# Designing a nanobody against a DUF2247 protein

The target is a DUF2247 domain-containing protein from Bacillaceae, and the sequence used may be just one domain of it.

Target: MNQGAVVWQFEKRKWRFGILAYLKMKHLDDFGELLNKVTEVYADFNYPEDMNSLINYLPPKDGYNPSQYSKDENLVRLINIFNDFLNKEQQNLQNDMTL

Starting nanobody: QVQLVESGGGLVQAGDSLRLSCAASGRSFYYPAMGWFRQALGKEREFVAVIIVLDDSTYYTDSVKGRFTISRDNAKNTVYLQMNSLKPEDTAVYYCARYLRASIRYLRRADEYDYWGQGTQVTVSS

Folding the sequences together gives this model.
């Protein structure tokens, strides 16, 4: 991979993180609306695989069975996964920067 | 499915501090918030404090702001209420409760909480 493509992918990840962090702050009072906005970002960034676990229309990979839980419980689960994703992405972006 | 057990109550003098604990056990997968409520003799159960799991945001009823602090320990599945500068009007049975709605607009309403502890008595003498 050439140097220009690596820089572009890193800047794209920083931009995605900034948008998602902003959405979290803006939509804390309505988890359904927040997850709808996260799904829009997923599509806008061409369906990145590292976001698949955040997306309510994709099957869970960890053996979790949504039919055993209420709609609200399933939304809250996805919100927790989203929060963990943001924390991990923040650490990953910091580790990839020499600041 | 979820059992909540409060502890840490007791009899103290005005100005003292207490720390209440709420340990959760049983099948508890995910929840958006945990709250503390209290009920004084002859009164309805009233909201005290809530912590939101997503970002650890906290909200308090006005009469306890600056004196009470809610916190949680994820590893122990436990929520705490640190109560400083206690006053006789803080005398009540304190309950922890688990909020399960996917919207945080009704965090102060007791009827929106699905699971409740047995309560722990706090008595503040003058």
């Amino acid at each position: 991979m050439n140097q220009g493509a690596v820089v572009w992918q890193f800047e794209k990840r920083k931009w995605r993180f900034g948008i998602l962090a902003y959405l979290k702050m803006k939509h804390l009072d309505d988890f359904g609306e927040l997850l709808n906005k996260v799904t829009e970002v997923y599509a806008d960034f061409n369906y990145p695989e590292d976001m698949n676990s955040l997306i309510n229309y994709l099957p869970p990979k960890d053996g979790y069975n949504p039919s055993q839980y209420s709609k609200d419980e399933n939304l809250v689960r996805l919100i927790n996964i989203f929060n963990d994703f943001l924390n991990k992405e923040q650490q990953n972006l910091q580790n990839d920067m020499t600041l | 499915q979820v059992q909540l057990v409060e502890s840490g109550g007791g009899l103290v003098q005005a100005g003292d501090s207490l720390r209440l604990s709420c340990a959760a056990s049983g099948r508890s997968f995910y929840y958006p918030a945990m709250g503390w409520f209290r009920q004084a003799l002859g009164k309805e159960r009233e909201f005290v404090a809530v912590i939101i799991v997503l970002d650890d945001s906290t909200y308090y009823t006005d009469s306890v702001k600056g004196r009470f602090t809610i916190s949680r320990d994820n590893a122990k599945n436990t929520v705490y209420l640190q109560m400083n500068s206690l006053k006789p009007e803080d005398t009540a049975v304190y309950y922890c409760a688990r909020y399960l709605r996917a919207s945080i607009r009704y965090l102060r309403r007791a009827d929106e909480y699905d699971y409740w502890g047995q309560g722990t008595q706090v008595t503040v003498s003058s």

The target's site has two sides. One runs from K24 to L34 and includes a loop bearing the acidic D29 and D30. The other runs from Y64 to N83, passing from a loop into a helix.

Both chains are numbered sequentially, not by an antibody scheme. Each design mutates the parent, meaning the best nanobody so far, and is compared with it. All structures and effects on binding are computed, and none has been tested by experiment.

## 1. What does phenylalanine do at position 100?

L100→F puts an aromatic ring in CDR3. The starting nanobody has no reliable modelled pose, so L100 has no known partners. Predicted binding is weaker. The mutant also lacks a reliable pose, leaving the cause unclear.

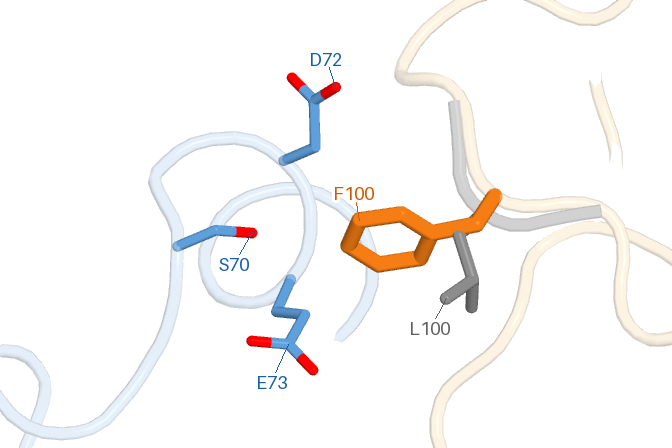
L100→F near target S70, D72 and E73, with the old side chain gray, the new one orange and target residues blue. Here and below, any dashes link polar atoms that lie close in one sampled model; some don't hold up in repeat predictions, and the text doesn't count them.

## 2. What if R105 becomes aromatic?

R105→F exchanges a positive CDR3 residue, its contacts still unknown, for a hydrophobic one. The mutation is expected to reduce affinity. The placement stays uncertain, although losing a positive charge could plausibly matter at a site with several acidic residues.

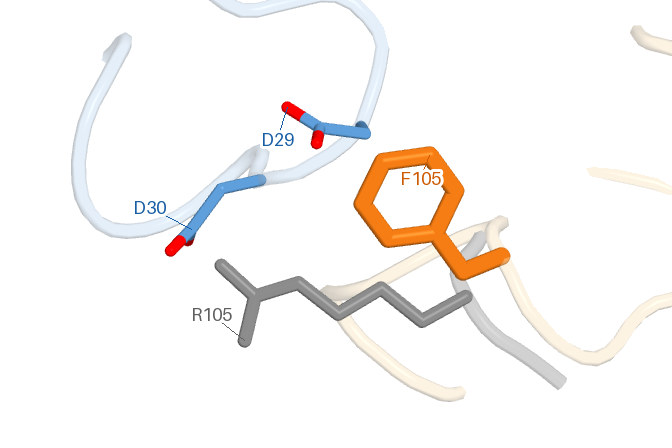
R105→F with target D29 and D30.

## 3. How does lysine fare at position 104?

I104→K makes the opposite kind of exchange in CDR3, from hydrophobic to positive, again with no established contacts. The modelled interaction gets weaker. No dependable pose emerges to explain why, but simply adding positive charge does not seem to be enough.

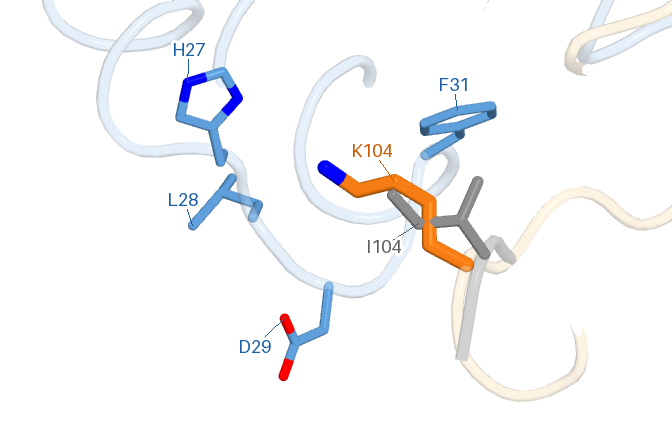
I104→K with target H27, L28, D29 and F31.

## 4. What follows from asparagine at position 101?

R101→N replaces another CDR3 arginine of unknown role with a shorter, neutral residue. This is predicted to weaken binding. Lost charge may contribute, but the structure is too uncertain to tell.

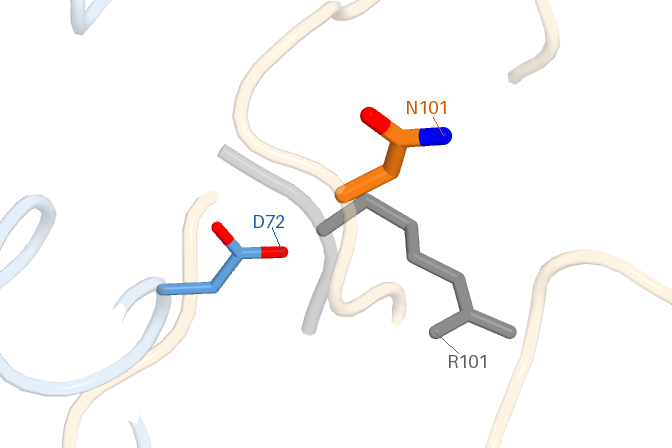
R101→N with target D72.

## 5. What does arginine do at position 29?

F29→R replaces a CDR1 ring whose partners are likewise unresolved. The mutation is predicted to be tolerated, with no clear gain, so the parent stays. The arginine finds no consistent contact with the target, which may be why it matters so little.

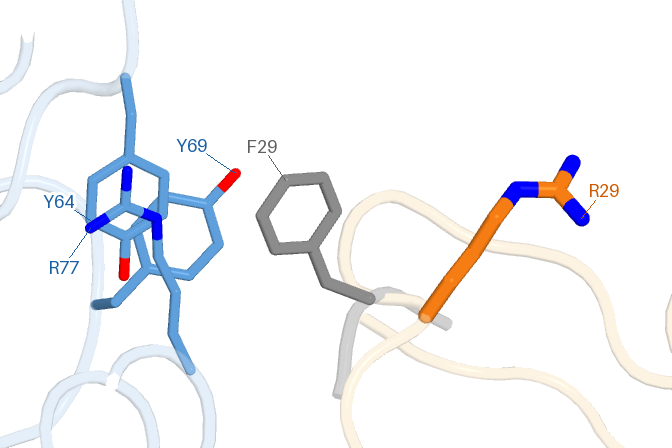
F29→R with target Y64, Y69 and R77.

## 6. What happens when positions 100 and 103 change together?

L100→T and S103→L make one CDR3 position more polar and another more hydrophobic. Neither old residue has defined contacts. Predicted binding is stronger, and this design becomes the parent.

The nanobody's T100 only grazes target D72, while L103 rests against target D30. Leucine may supply packing that serine is too small to offer, but the gain cannot be assigned to either mutation alone.

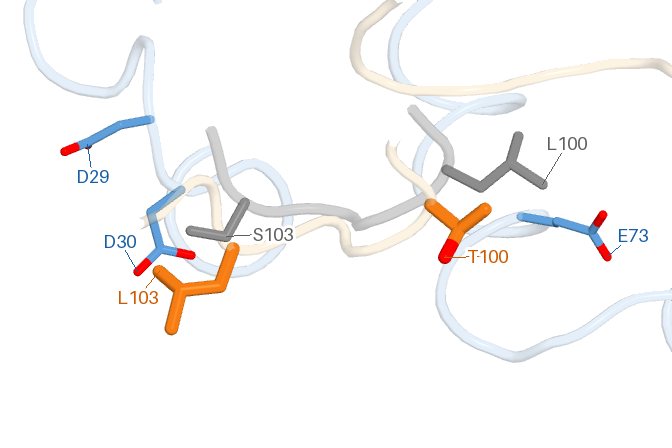
L100→T and S103→L with target D29, D30 and E73.

## 7. How does isoleucine compare with leucine at position 54?

L54→I moves a side-chain branch closer to the backbone in CDR2. The leucine packs against target K24, L28, F31, L34 and I79, and makes a backbone hydrogen bond to target N83. The mutation is expected to enhance affinity greatly and is carried forward.

Isoleucine gives up target L34, keeps the other contacts and adds a backbone hydrogen bond to target K24. Elsewhere, the nanobody's R98 gains a salt bridge with target E73, and its A102 meets target F31. A better fit in this largely hydrophobic patch probably helps the whole nanobody settle.

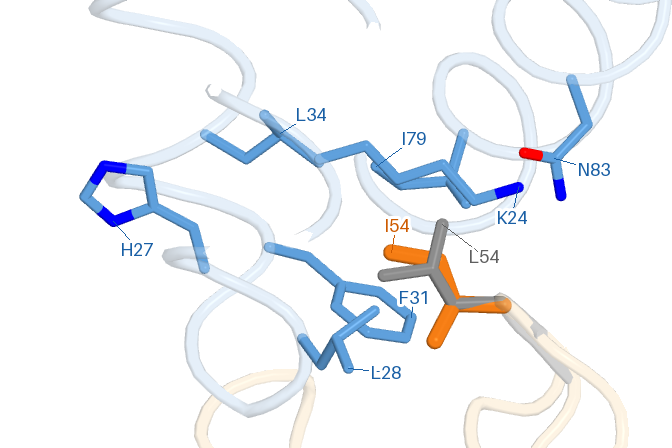
L54→I with target K24, H27, L28, F31, L34, I79 and N83.

## 8. What if P32 becomes lysine?

P32→K replaces a CDR1 proline that sits against target F31 and V76. The mutation is predicted to be severely damaging, and the nanobody no longer has a reliable pose. A long, charged side chain probably suits this nonpolar spot poorly, and the loop also loses proline's rigidity.

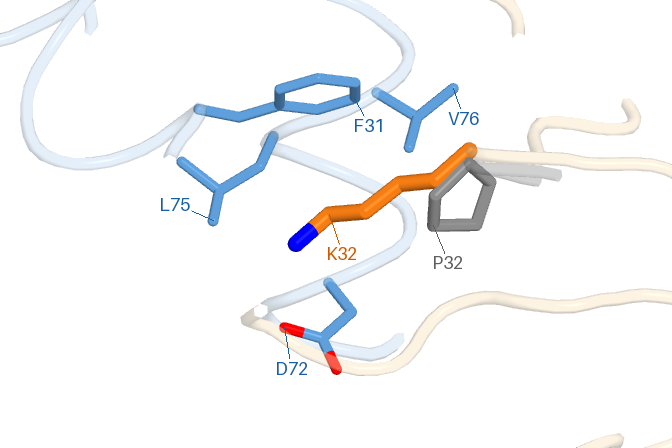
P32→K with target F31, D72, L75 and V76.

## 9. What do mutations at 29 and 112 do together?

F29→V shrinks a CDR1 residue, and E112→K reverses a charge in CDR3. Neither old residue touches the target consistently. The modelled interaction gets much weaker.

The new residues also make no lasting contact, but CDR1 shifts. The nanobody's Y30 trades target Y64 for N80, its R27 loses a hydrogen bond to the backbone of target Q68, and its S28 leaves target Y69. The effect appears indirect, and this design alone cannot say which mutation is responsible.

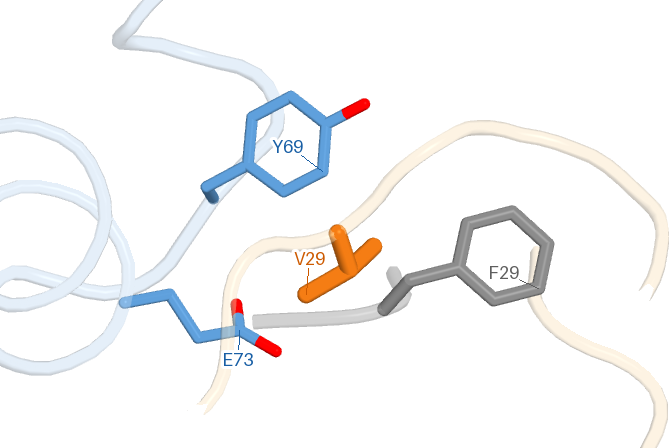
F29→V, one of the two mutations, with target Y69 and E73.

## 10. How does serine fare at position 30?

Y30→S removes a CDR1 ring that lies against target Y64, Y69, E73, V76 and R77. Predicted binding is weaker. Serine reaches only target V76, which suggests that a hydroxyl cannot stand in for the ring's broad packing surface.

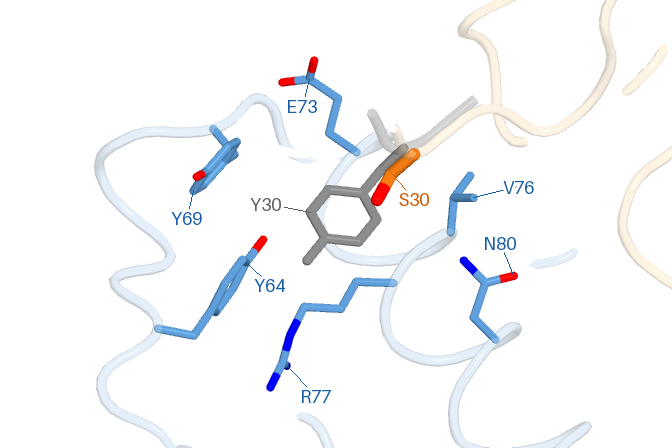
Y30→S with target Y64, Y69, E73, V76, R77 and N80.

## 11. What does leucine do at position 55?

D55→L makes a CDR2 residue hydrophobic where the aspartate touches target L28. This is expected to reduce affinity sharply. Leucine keeps that contact and adds target K24 and M25, so lost packing is not the explanation. Aspartate may support the CDR2 turn or complement the nearby positive charge of target K24.

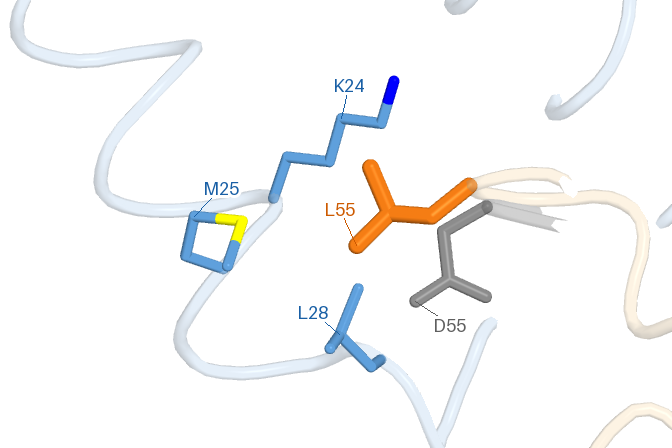
D55→L with target K24, M25 and L28.

## 12. What if S28 grows into leucine?

S28→L enlarges a CDR1 residue that rests on target Y69. Predicted binding is essentially unchanged, and the parent is retained. Leucine merely brushes that tyrosine, so its extra bulk seems to find no useful surface.

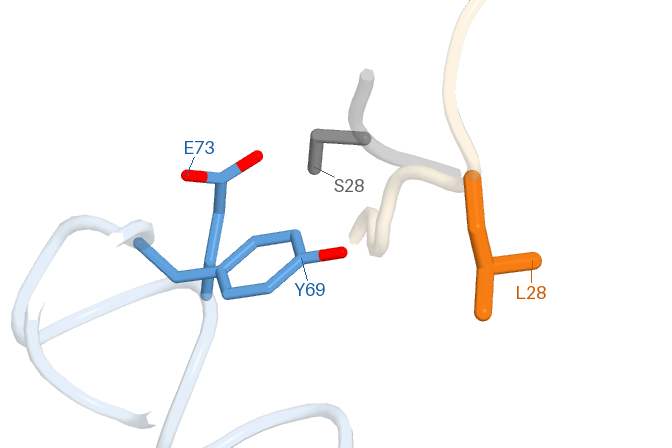
S28→L with target Y69 and E73.

## 13. What happens with alanine at position 54?

I54→A trims the side chain that packs against target K24, L28, F31 and I79, at a position with backbone hydrogen bonds to target K24 and N83. The modelled interaction gets far weaker, and no dependable pose remains. Both leucine and isoleucine reach across this patch, whereas a methyl group probably leaves it unfilled.

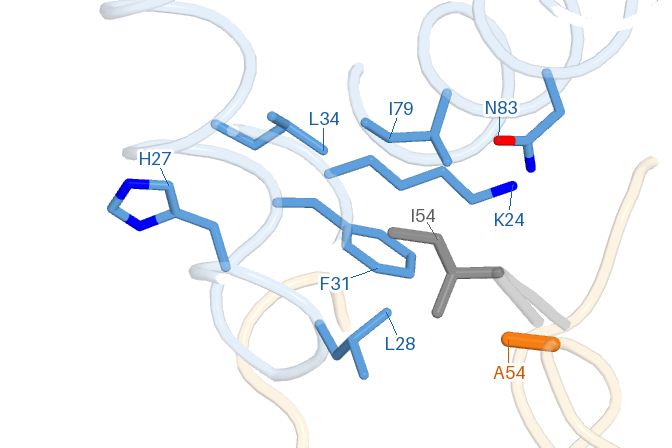
I54→A with target K24, H27, L28, F31, L34, I79 and N83.

## 14. How does glycine fare at position 30?

Y30→G removes the entire side chain that spans target Y64, Y69, E73, V76 and R77. The mutation is predicted to weaken binding greatly.

Glycine holds no consistent contact. The nanobody's R27 and S28 also lose target Q68 and Y69, and I54 loses its hydrogen bond to target N83. Serine at least keeps a foothold, while glycine's flexibility may compound the loss of the ring.

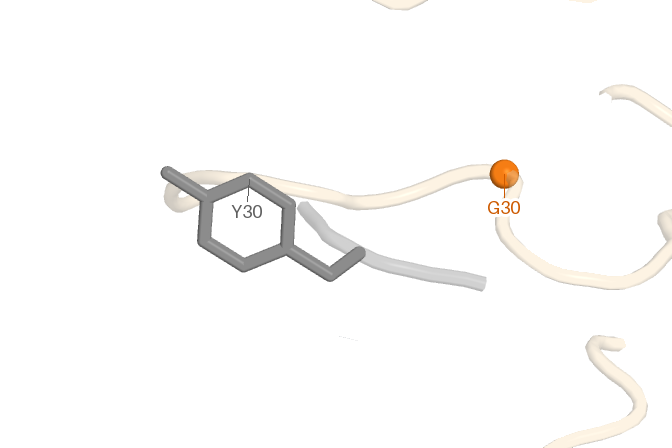
Y30→G, with the parent laid onto the new pose and no target residue close enough to draw.

## 15. How does leucine compare with isoleucine at position 104?

I104→L changes the branching of a CDR3 residue that packs against target D29 and F31 and forms a backbone-to-backbone hydrogen bond with D29. Predicted binding is much weaker.

Leucine preserves these contacts, but others disappear: the nanobody's Y30 leaves target Y69, D55 leaves target L28, and A102 leaves target F31. Since lysine also scores below isoleucine here, isoleucine's particular shape may help seat the nanobody.

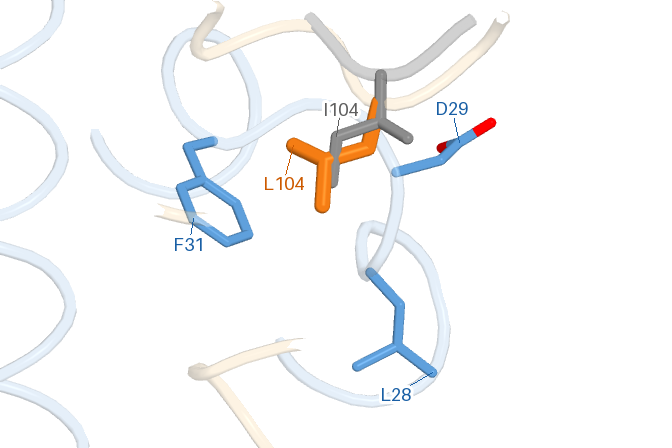
I104→L with target L28, D29 and F31.

## 16. What does threonine do at position 103?

L103→T puts a smaller, polar residue where leucine lies against target D30. The mutation is expected to reduce affinity. Threonine only skims target D29 and D30, the nanobody's R105 loses its salt bridge with target D29, and S28 parts from target Y69. Leucine's reach probably helps hold CDR3 against the acidic loop.

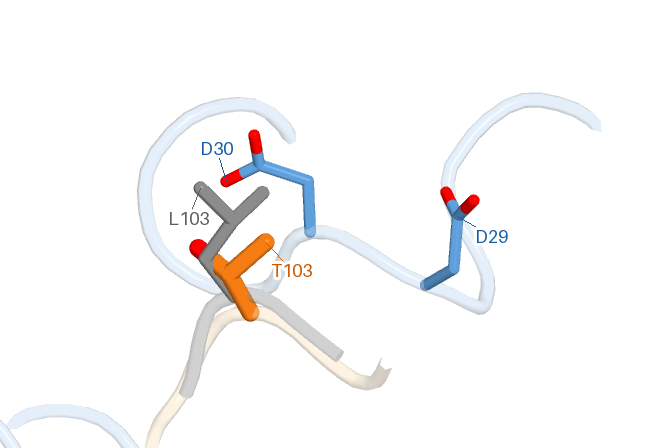
L103→T with target D29 and D30.

## 17. What if Y31 becomes leucine?

Y31→L replaces a CDR1 tyrosine that makes only glancing contact with target V76. This is predicted to be highly damaging. Leucine touches V76 just as lightly, while the nanobody's R27 and S28 lose target Q68 and Y69. The direct contacts do not explain so large an effect, and tyrosine may instead support the loop's shape.

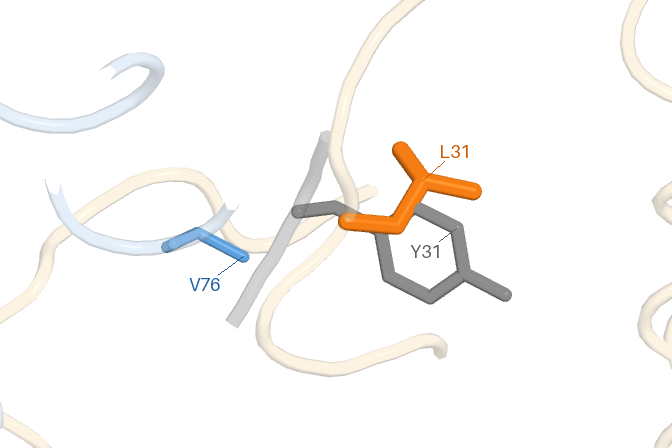
Y31→L with target V76.

## 18. What does valine at position 29 do by itself?

F29→V returns without E112→K, replacing a ring that has no stable target contact. The mutation is predicted to strengthen binding, and this design becomes the parent.

Valine makes no stable contact either, so any benefit is probably indirect. The nanobody's R27 and S28 again lose target Q68 and Y69, suggesting that those contacts are dispensable. Design 9 has the same parent and differs only by E112→K, which points to that charge reversal as the source of its predicted loss, at least alongside V29.

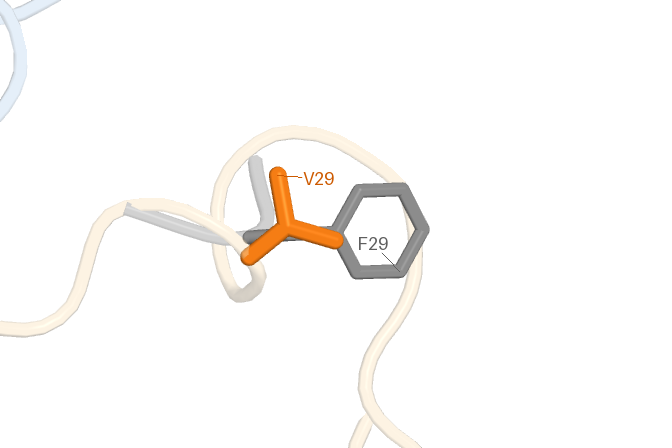
F29→V, with no target residue close enough to draw.

## 19. What does lysine at position 32 do alongside V29?

P32→K is now made in the new parent, where proline still contacts target F31 and V76. Predicted binding is far weaker, and the pose again becomes unreliable. The same result in two parents supports the inference that this spot needs a compact, nonpolar residue.

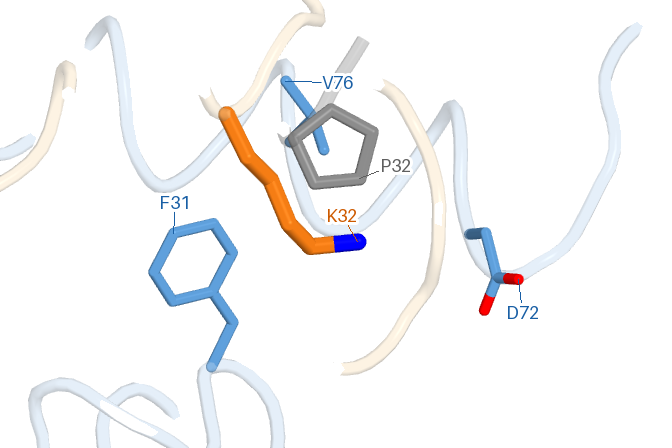
P32→K with target F31, D72 and V76.

## What does this target want from a binder?

The best nanobody is design 18, which carries F29→V, L54→I, L100→T and S103→L. Its predicted binding is far stronger than that of the start, and its modelled interface is moderately confident.

Final nanobody: QVQLVESGGGLVQAGDSLRLSCAASGRSVYYPAMGWFRQALGKEREFVAVIIVIDDSTYYTDSVKGRFTISRDNAKNTVYLQMNSLKPEDTAVYYCARYTRALIRYLRRADEYDYWGQGTQVTVSS

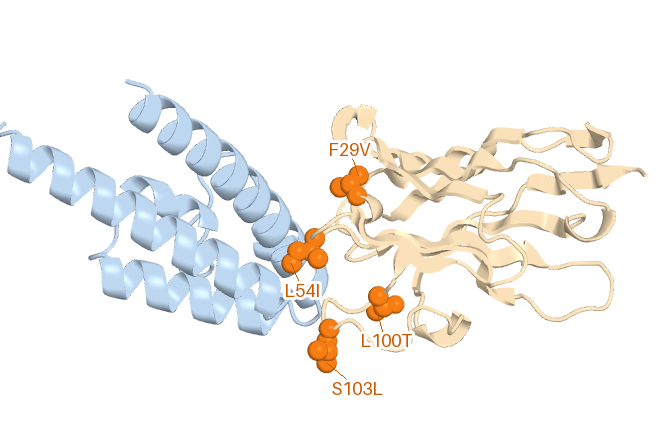
The final complex, with the target pale blue, the nanobody pale orange and the side chains that differ from the start as orange spheres.

The predictions favor close nonpolar packing around target F31, which the nanobody's P32, V53, I54, A102 and I104 all touch. Shape matters, since isoleucine is preferred over leucine at both 54 and 104. On the other side of the site, the large ring of the nanobody's Y30 spans target Y64, Y69, E73, V76 and R77.

Polar contacts surround this core in the model. The nanobody's R27 and R98 form salt bridges with target E73, and its R105 pairs with target D29, while L103 packs against target D30. Backbone hydrogen bonds join the nanobody's A102 to target F31 and D72, I104 to target D29, and I54 to target K24 and N83.

The predictions also favor keeping the nanobody's Y31, D55 and E112 and placing valine at 29, although these residues touch the target little or not at all. They argue against shrinking positions 30, 54 or 103, putting lysine at 32 or 104, and making 55 hydrophobic merely to add contact.